# Side chains at the interface of a minibinder and a bacterial SH3 domain-containing protein

The target, an SH3 domain-containing protein from Acetobacteraceae: MFRFAWPPLAAALIALVPPCAHAQHLSAEQLDRLSQERQKEVGPRDWGPPPSGQGGGVQETRPVPTPVRCMSPREDFEPLYAEPRASSRQIGTAAPQIAVTDEVRDGWRKVLRRGTVYAWIPQSDVVPYRPLVAGSRTRCEVAGEAADGMVLFTHPAP

The starting minibinder, 93 residues long: SIDEIMLKQIDKAADKVVDEIKTMKVEKKVTLKVKLTDKDGNTTKLKVKLKKDKNGTAAIMVINPEGDAIQIQVPVPDADSGFMKRVLLILGQ

Computed backbone of the complex, before any changes:
């Protein structure tokens, strides 16, 4: 079925994004097909919003299950843990923007990963949001969750 | 359809990222820079940050000039050029 559509199929992942000017060269059928193939090609998304058109676009937005703030890990790829202790299982890594709850336990901060799934990171490894682009002064706010539980962020101007 | 010149650059970049994921040392962090130029001369610069963990999983972060990012974890054998091409295409547009 999809063999004639050999590999520019990564653009299906753009179906989480309203078509931007760069995607205007794809037909509606190509975008629908690429959207259907997303899970097979990229795998489940554990964190972070999609590219800009998707994070602020026409996606349905649902409330987060608990109050959260947008913050950053101290270093790229800080480990996330199942329990508030270093001996617990590492269940992933922190995205550049993380949804931090108010809950602190034994020096660990609880963070919202997706839906109602949480993880823990040492409090010392949570810092104020740092824009990914050098020199940017944009802020970061949690906008809610997508239908699949992905936490959505916005980046308003200062 | 998509710019043929940009597609060739994405193919080469995807191969380079996959090669790096396969050869990089466990627990190392690597940053690759990818510059994409379209047929009209417009450029998009992407950062690709990588970390390979002890469990044979690669953490991949791709960042565009606007600061949008996708971070994905994938088993190293599943990180092939087709997969990486799709991620780069999404953020390179």
């Amino acid at each position: 079925m999809f063999r004639f559509a050999w590999p520019p199929l990564a653009a299906a992942l753009i179906a989480l994004v309203p078509p931007c000017a760069h995607a205007q060269h794809l037909s509606a059928e190509q975008l629908d097909r690429l959207s259907q193939e997303r899970q097979k090609e990229v795998g489940p998304r554990d964190w972070g919003p999609p590219p800009s058109g998707q994070g602020g676009g026409v996606q349905e937005t649902r409330p987060v299950p608990t109050p959260v703030r947008c913050m950053s890990p101290r270093e790229d790829f800080e480990p996330l843990y199942a329990e508030p202790r270093a001996s617990s299982r590492q269940i992933g890594t922190a995205a550049p923007q993380i949804a931090v709850t108010d809950e602190v336990r034994d020096g660990w901060r609880k963070v919202l990963r997706r839906g109602t799934v949480y993880a823990w990171i040492p409090q010392s490894d949570v810092v104020p949001y740092r824009p990914l682009v050098a020199g940017s002064r944009t802020r970061c706010e949690v906008a809610g969750e997508a239908a699949d539980g992905m936490v959505l962020f916005t980046h308003p101007a200062p | 359809s998509i710019d043929e010149i940009m597609l060739k650059q994405i193919d080469k970049a995807a191969d380079k990222v996959v090669d790096e994921i396969k050869t990089m040392k466990v627990e190392k962090k690597v940053t690759l820079k990818v510059k994409l130029t379209d047929k009209d001369g417009n450029t998009t610069k992407l950062k690709v940050k990588l970390k390979k963990d002890k469990n044979g999983t690669a953490a991949i972060m791709v960042i565009n000039p606007e600061g949008d990012a996708i971070q994905i974890q994938v088993p190293v054998p599943d990180a092939d050029s087709g997969f990486m091409k799709r991620v780069l295409l999404i953020l390179g547009q």

The site centres on target Asp76, Phe77 and Thr93. Binder Lys49, Lys51, Ala59, Met61 and Gln71 gather around the ring of target Phe77, while the binder's fourth strand hydrogen-bonds to target Thr93 and Ala94. The binder's second helix meets target Glu41 and Val42.

All structures and changes in binding described here come from computer prediction, with nothing measured at the bench. Each step makes mutations in the template, meaning the best binder so far.

1. What happens with p.Lys51Glu, p.Glu66Met and p.Asp68Leu? Binder Lys51 rests on target Phe77, Glu66 grazes target Val133, and Asp68 meets target Pro51 and hydrogen-bonds to the backbone of target Ser52. Predicted binding is much weaker, so the template stays. The variant cannot be placed reliably. Leucine lacks aspartate's hydrogen-bonding group, and Glu51 may be repelled by target Asp76, but these effects cannot be separated.

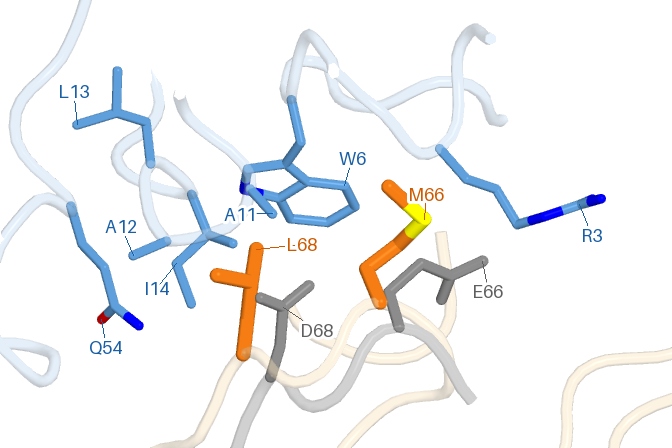
Binder p.Asp68Leu and p.Glu66Met, with old side chains gray, new ones orange, and target residues, including Trp6, Leu13 and Gln54, blue. Each close-up shows one of several predicted models, with close polar atoms joined by dashes; the discussion ignores those that don't recur across predictions.

2. How does the binder take p.Pro65Trp, p.Glu66Leu and p.Gln93Ala? Its loop residues Pro65 and Glu66 brush target Val133, and Gln93 has no lasting partner. Predicted binding is about the same, and the template is kept. In a different pose, Trp65 lies against target Arg45 and Trp47, Leu66 meets target Arg45 and Pro50, and Ala93 skims target Gln39 and Arg45. The greasier loop may simply exchange one fit for a comparable one.

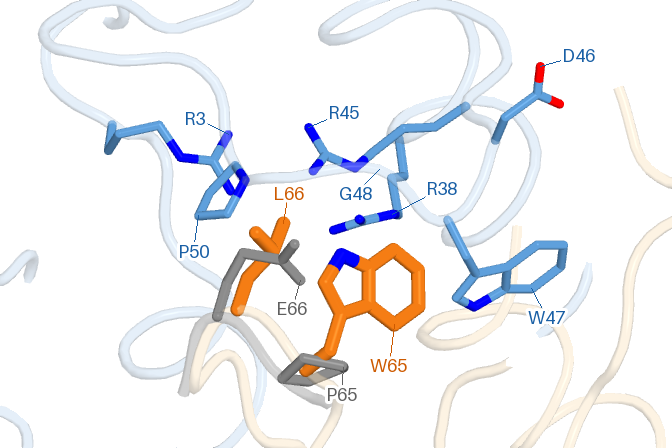
Binder p.Pro65Trp and p.Glu66Leu with target Arg45, Trp47 and Pro50, the old binder laid onto the new pose.

3. What follows from p.Lys49Gln with p.Pro65Val? Binder Lys49 lies against target Asp76 and Phe77, forming a salt bridge with the former, while Pro65 just reaches target Val133. The pair leaves predicted binding far weaker and is dropped. No dependable pose emerges. Since step 2 tolerates replacing Pro65, suspicion falls on the lost positive charge, though valine may contribute.

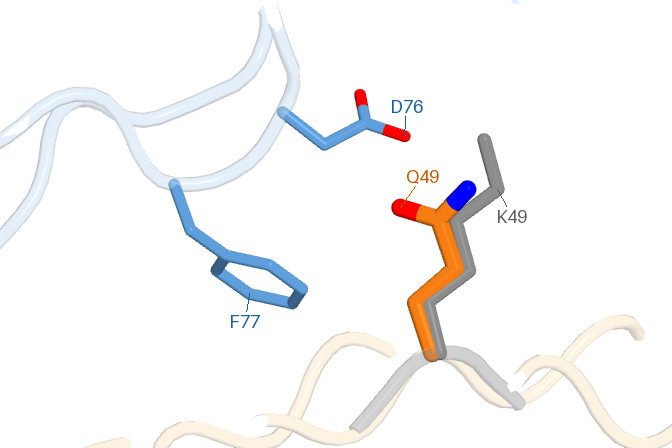
Binder p.Lys49Gln with target Asp76 and Phe77, the variant laid onto the template's pose.

4. What would you expect of p.Lys29Met and p.Lys51Gly? Binder Lys29 hydrogen-bonds to the backbone of target Asp76, and Lys51 flanks target Phe77. Much weaker predicted binding rules them out, and the pose is uncertain. Methionine cannot donate that hydrogen bond, while glycine offers the ring no side chain and can loosen a strand. Either could be responsible.

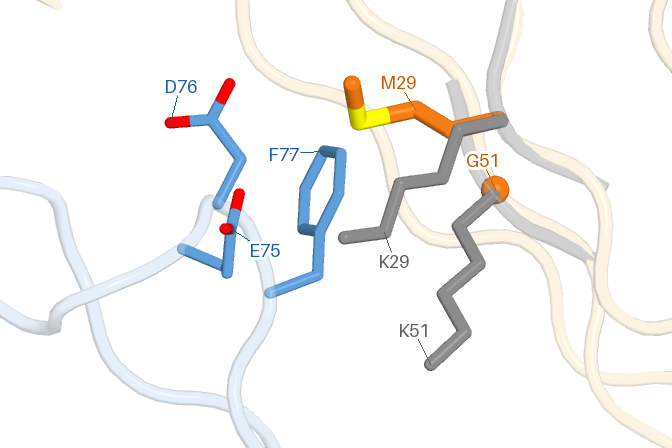
Binder p.Lys29Met and p.Lys51Gly with target Glu75, Asp76 and Phe77, the variant laid onto the template's pose.

5. Where do p.Leu50Pro and p.Gln73Glu lead? Binder Leu50 grazes target Phe77, and Gln73 hydrogen-bonds to the backbone of target Thr93. Predicted binding hardly moves, so neither is kept. The pose differs, and Pro50 has no steady contact. Glu73 sits against target Gly92 and Thr93, bonds to that threonine's backbone and side chain, and forms a salt bridge with target Arg113. Proline suits strands poorly and may cancel a benefit from these contacts.

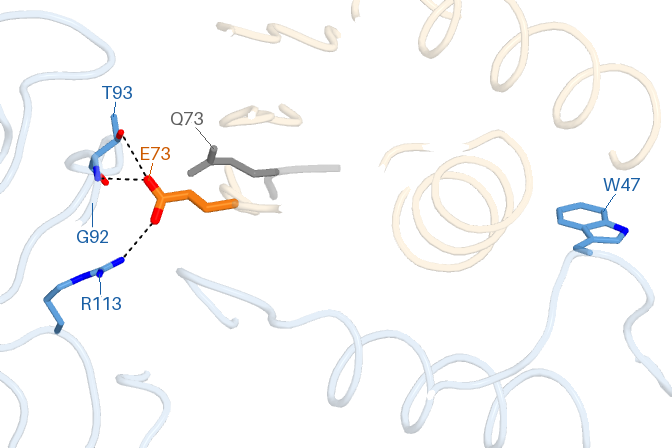
Binder p.Gln73Glu with target Trp47, Gly92, Thr93 and Arg113.

6. What about p.Ile72Ser, p.Leu89Val and p.Leu91Met? Binder Ile72 leans on target Val42, Leu89 has no regular partner, and Leu91 brushes target Pro51. Predicted binding stays roughly level, and the template stands. As the pose shifts, Ser72 meets target Trp47, Val89 skims target Leu31, and Met91 makes no lasting contact. The original side chains seem dispensable in this template.

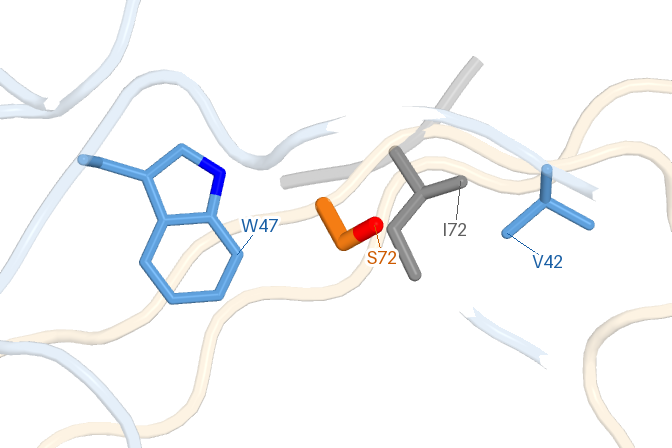
Binder p.Ile72Ser with target Val42 and Trp47.

7. How do p.Ile63Met and p.Gln93Ile fare? Binder Ile63 nestles against target Leu132, whereas Gln93 has no settled contact. Predicted binding is far weaker, and both are discarded. There is no trustworthy pose to inspect. Flexible methionine may fit the target leucine less well than branched isoleucine does, but the newly hydrophobic chain end could also matter.

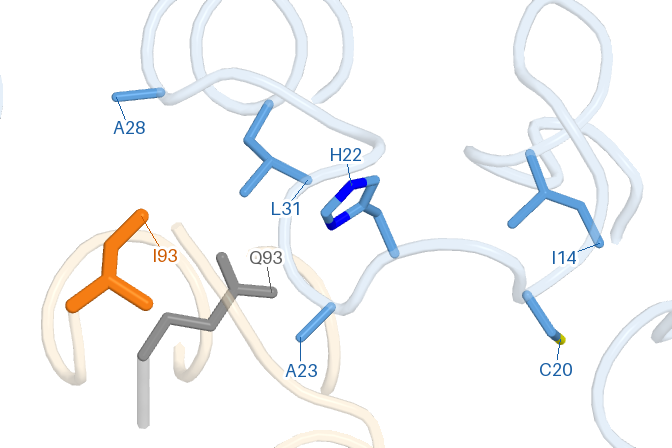
Binder p.Gln93Ile with target residues including Ile14, His22 and Leu31.

8. What comes of p.Leu50Val, p.Met61Ser and p.Phe83Tyr? Binder Leu50 skims target Phe77, Met61 spans target Asp76, Phe77 and Pro96, and Phe83 rests on target Val42. The template remains, because predicted binding is much weaker. The variant's placement is unclear. Small, polar serine plausibly leaves a gap at the centre of the site, and tyrosine's hydroxyl may suit a nonpolar contact poorly.

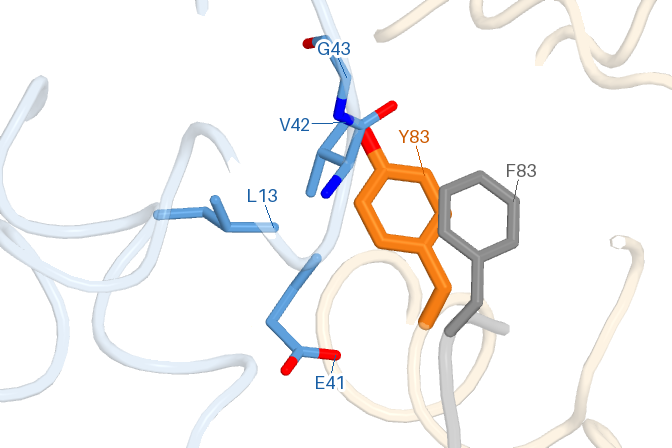
Binder p.Phe83Tyr with target Leu13, Glu41, Val42 and Gly43, the variant laid onto the template's pose.

9. What do two leucines, p.Ile70Leu and p.Arg86Leu, do? Binder Ile70 lightly touches target Arg45, and Arg86 forms a salt bridge with target Glu41. They make predicted binding weaker and are left behind. No pose is convincing. Losing the charge pair is a reasonable explanation, although this step does not isolate it.

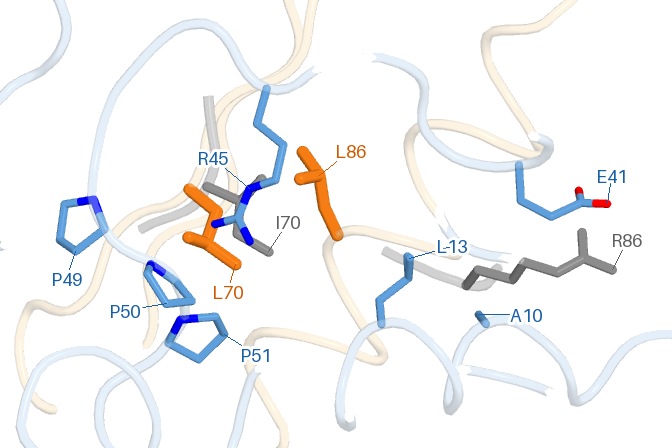
Binder p.Arg86Leu and p.Ile70Leu with target Glu41, Arg45 and Pro51, the variant laid onto the template's pose.

10. How would you judge p.Ser1Val, p.Pro65Glu and p.Gln73Tyr? Binder Ser1 brushes target His25, Pro65 brushes target Val133, and Gln73 bonds to the backbone of target Thr93. Predicted binding is essentially unchanged, and the template holds. In a shifted pose, Val1 loses its contact and Glu65 keeps its faint one. Tyr73 covers target Gly92 and Thr93 without the hydrogen bond, so packing may compensate.

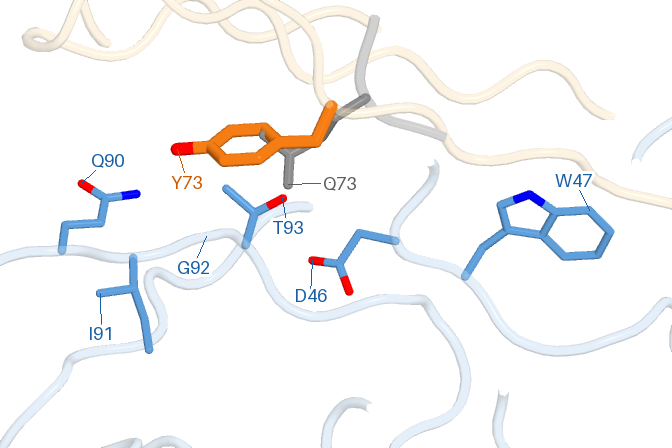
Binder p.Gln73Tyr with target residues including Trp47, Gly92 and Thr93.

11. What is the effect of p.Lys85Gly, p.Leu91Val and p.Gln93Arg? Binder Lys85 and Gln93 lack steady partners, and Leu91 only grazes target Pro51. Predicted binding comes out weaker, so none is carried forward. The pose is unresolved, and the old contacts explain little. Glycine and valine may destabilize the binder's second helix.

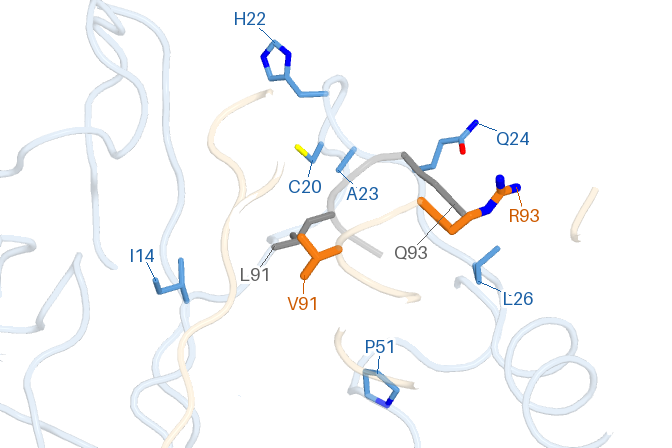
Binder p.Gln93Arg and p.Leu91Val with target residues including Gln24, Leu26 and Pro51.

12. And if the mutations are p.Ser1Thr, p.Gly67Ile and p.Gln93Ser? Binder Ser1 just reaches target His25, Gly67 skims target Leu132 and Val133, and Gln93 has no regular contact. Here predicted binding is weaker, and the template is retained. With no reliable pose, one guess is that isoleucine cannot adopt the backbone shape that glycine allows at the start of the fourth strand.

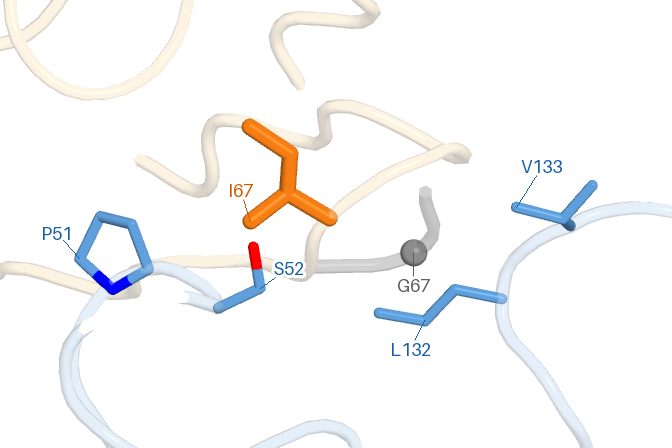
Binder p.Gly67Ile with target Pro51, Ser52, Leu132 and Val133, the variant laid onto the template's pose.

13. What happens when the second helix receives p.Phe83Asn, p.Lys85Val and p.Arg86Phe? Binder Phe83 lies on target Val42, Lys85 has no steady partner, and Arg86 pairs with target Glu41. Predicted binding becomes much weaker, and the set is rejected. No clear pose results. Removing a hydrophobic contact and a salt bridge together probably unseats the helix, consistent with steps 8 and 9.

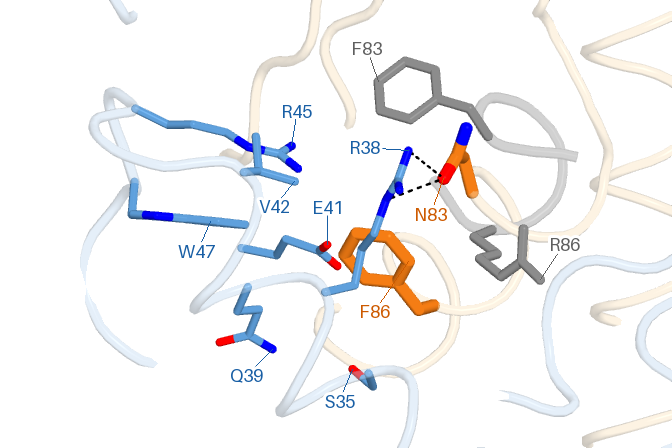
Binder p.Arg86Phe and p.Phe83Asn with target residues including Arg38, Glu41 and Val42.

14. What should we expect from p.Glu66Gln and p.Ala69Asp? Binder Glu66 and Ala69 lightly touch target Val133 and Leu132, respectively. Predicted binding is far weaker, leaving the template in place. The variant has no dependable pose. Position 66 accepts leucine in step 2, so the likelier cause is aspartate's charge beside the nonpolar target Leu132.

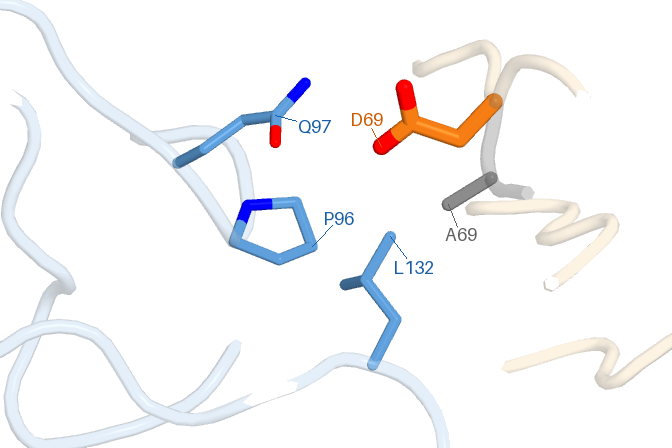
Binder p.Ala69Asp with target Pro96, Gln97 and Leu132.

15. How do p.Ser1Met, p.Ile2Leu and p.Gln73Glu combine? Binder Ser1 grazes target His25, Ile2 grazes target His25 and Leu26, and Gln73 bonds to the backbone of target Thr93. Predicted binding is much stronger, and this variant becomes the template. The pose shifts, leaving Met1 and Leu2 without steady contacts. Glu73 fits against target Gly92 and Thr93 and bonds to both the threonine's backbone and its side chain. Binder Ile72 now meets target Trp47, and Pro75 meets target Val42. The carboxylate, a good hydrogen-bond acceptor, may bring a benefit that proline masks in step 5, though the other two mutations could share the credit.

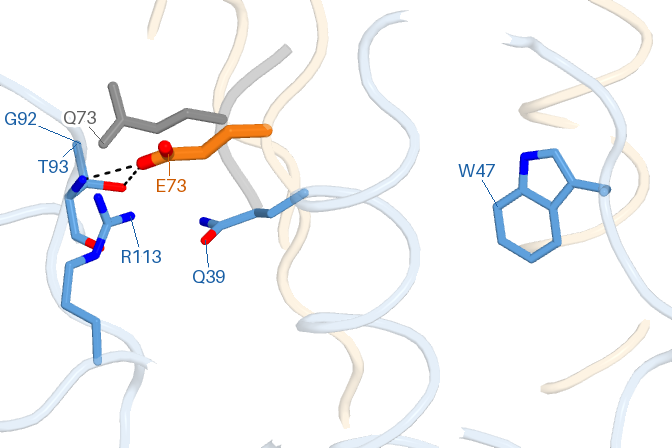
Binder p.Gln73Glu with target Gln39, Trp47, Gly92, Thr93 and Arg113.

16. What follows from p.Asp53Met with p.Glu73Asp? Binder Asp53 skims target Gln90, while Glu73 lies against target Gly92 and Thr93 and hydrogen-bonds to the latter. Stronger predicted binding puts both into the template. In a shifted pose, Met53 rests against target Thr93, and the shorter Asp73 preserves glutamate's contacts. Methionine may add nonpolar cover for the threonine, and aspartate may hold the bonds with less flexibility. Neither is tested alone.

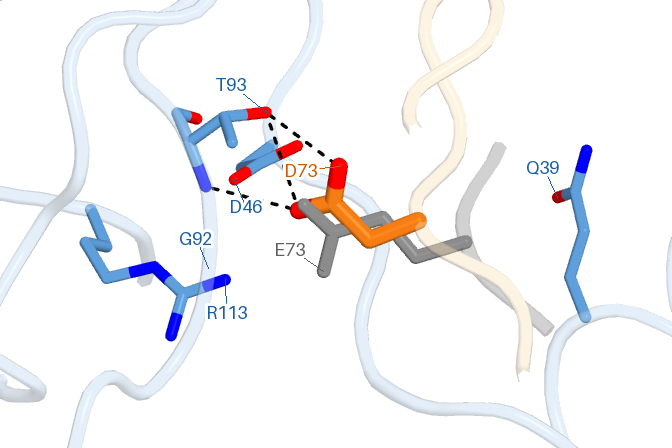
Binder p.Glu73Asp with target residues including Gly92, Thr93 and Arg113.

17. Where do p.Leu2Phe and p.Pro75Val take us? In this template, Leu2 brushes target Leu31 and Pro75 no longer has a steady contact. Predicted binding is weaker, so neither is adopted. The new side chains find no lasting partners, the pose shifts, and binder Asp73 loses its packing against target Thr93. Proline's rigidity may help position that nearby aspartate.

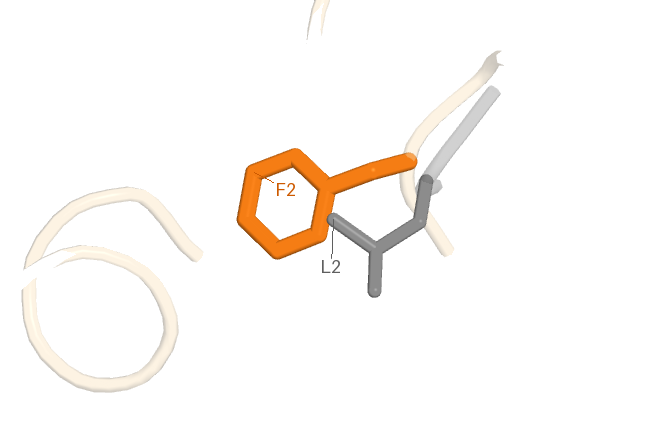
Binder p.Leu2Phe, the old binder laid onto the new pose, with no target residue close enough to draw.

18. What do p.Leu7Arg, p.Lys85Ile and p.Leu89Gln bring? Binder Leu7 has no regular target contact, Lys85 grazes target Gln24, and Leu89 now sits against target Leu31. The result is weaker predicted binding, and the template stays. The pose shifts, and none of the new residues holds a contact. Polar glutamine probably forfeits the leucine pairing, whereas the valine tolerated in step 6 remains nonpolar. Arg7 might also disturb the binder's fold.

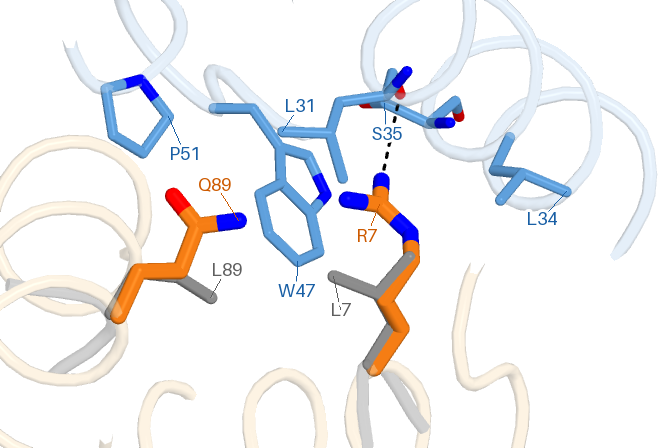
Binder p.Leu7Arg and p.Leu89Gln with target Leu31, Leu34 and Ser35, the old binder laid onto the new pose.

The best design overall comes from step 16. Relative to the start it carries p.Ser1Met, p.Ile2Leu, p.Asp53Met and p.Gln73Asp, with much stronger predicted binding and a confidently modelled interface.

Its sequence: MLDEIMLKQIDKAADKVVDEIKTMKVEKKVTLKVKLTDKDGNTTKLKVKLKKMKNGTAAIMVINPEGDAIQIDVPVPDADSGFMKRVLLILGQ

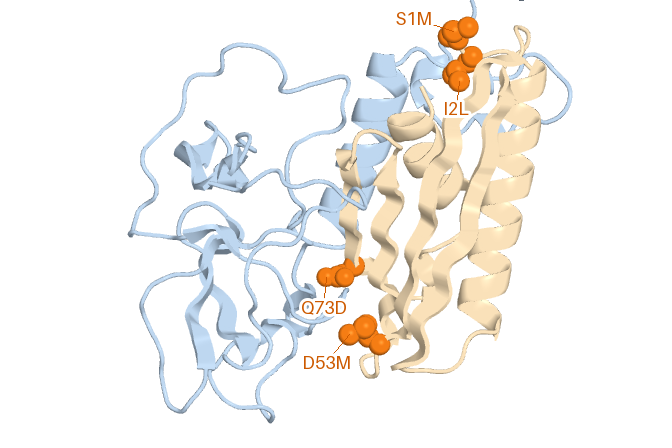
The whole final complex, with the target pale blue, the binder pale orange, and side chains that differ from the start as orange spheres.

So what does this target want from a binder? Because mutations always come in groups, each preference is an inference. Around target Phe77, the predictions favor a cradle of binder Lys49, Lys51, Ala59, Met61 and Gln71, with positive charges at binder positions 29 and 49 facing target Glu75 and Asp76. At target Thr93, they favor hydrogen bonds from binder Gln71 and a carboxylate at position 73, best of all aspartate accompanied by Met53.

They also favor hydrophobic partners for the target's leucines: binder Ile63 for target Leu132, and binder Leu89 for target Leu31. Binder Phe83, Arg86 and Ile90 complete the helical contact, against target Arg38, Leu34 and Ser35, respectively.

The predictions disfavor combinations that remove the central lysines, shrink Met61, replace Phe83 or Arg86, or put a charge at binder position 69 beside target Leu132. Binder Gly67 and Pro75 also seem worth keeping, since a residue with little contact of its own may shape the backbone that presents the rest.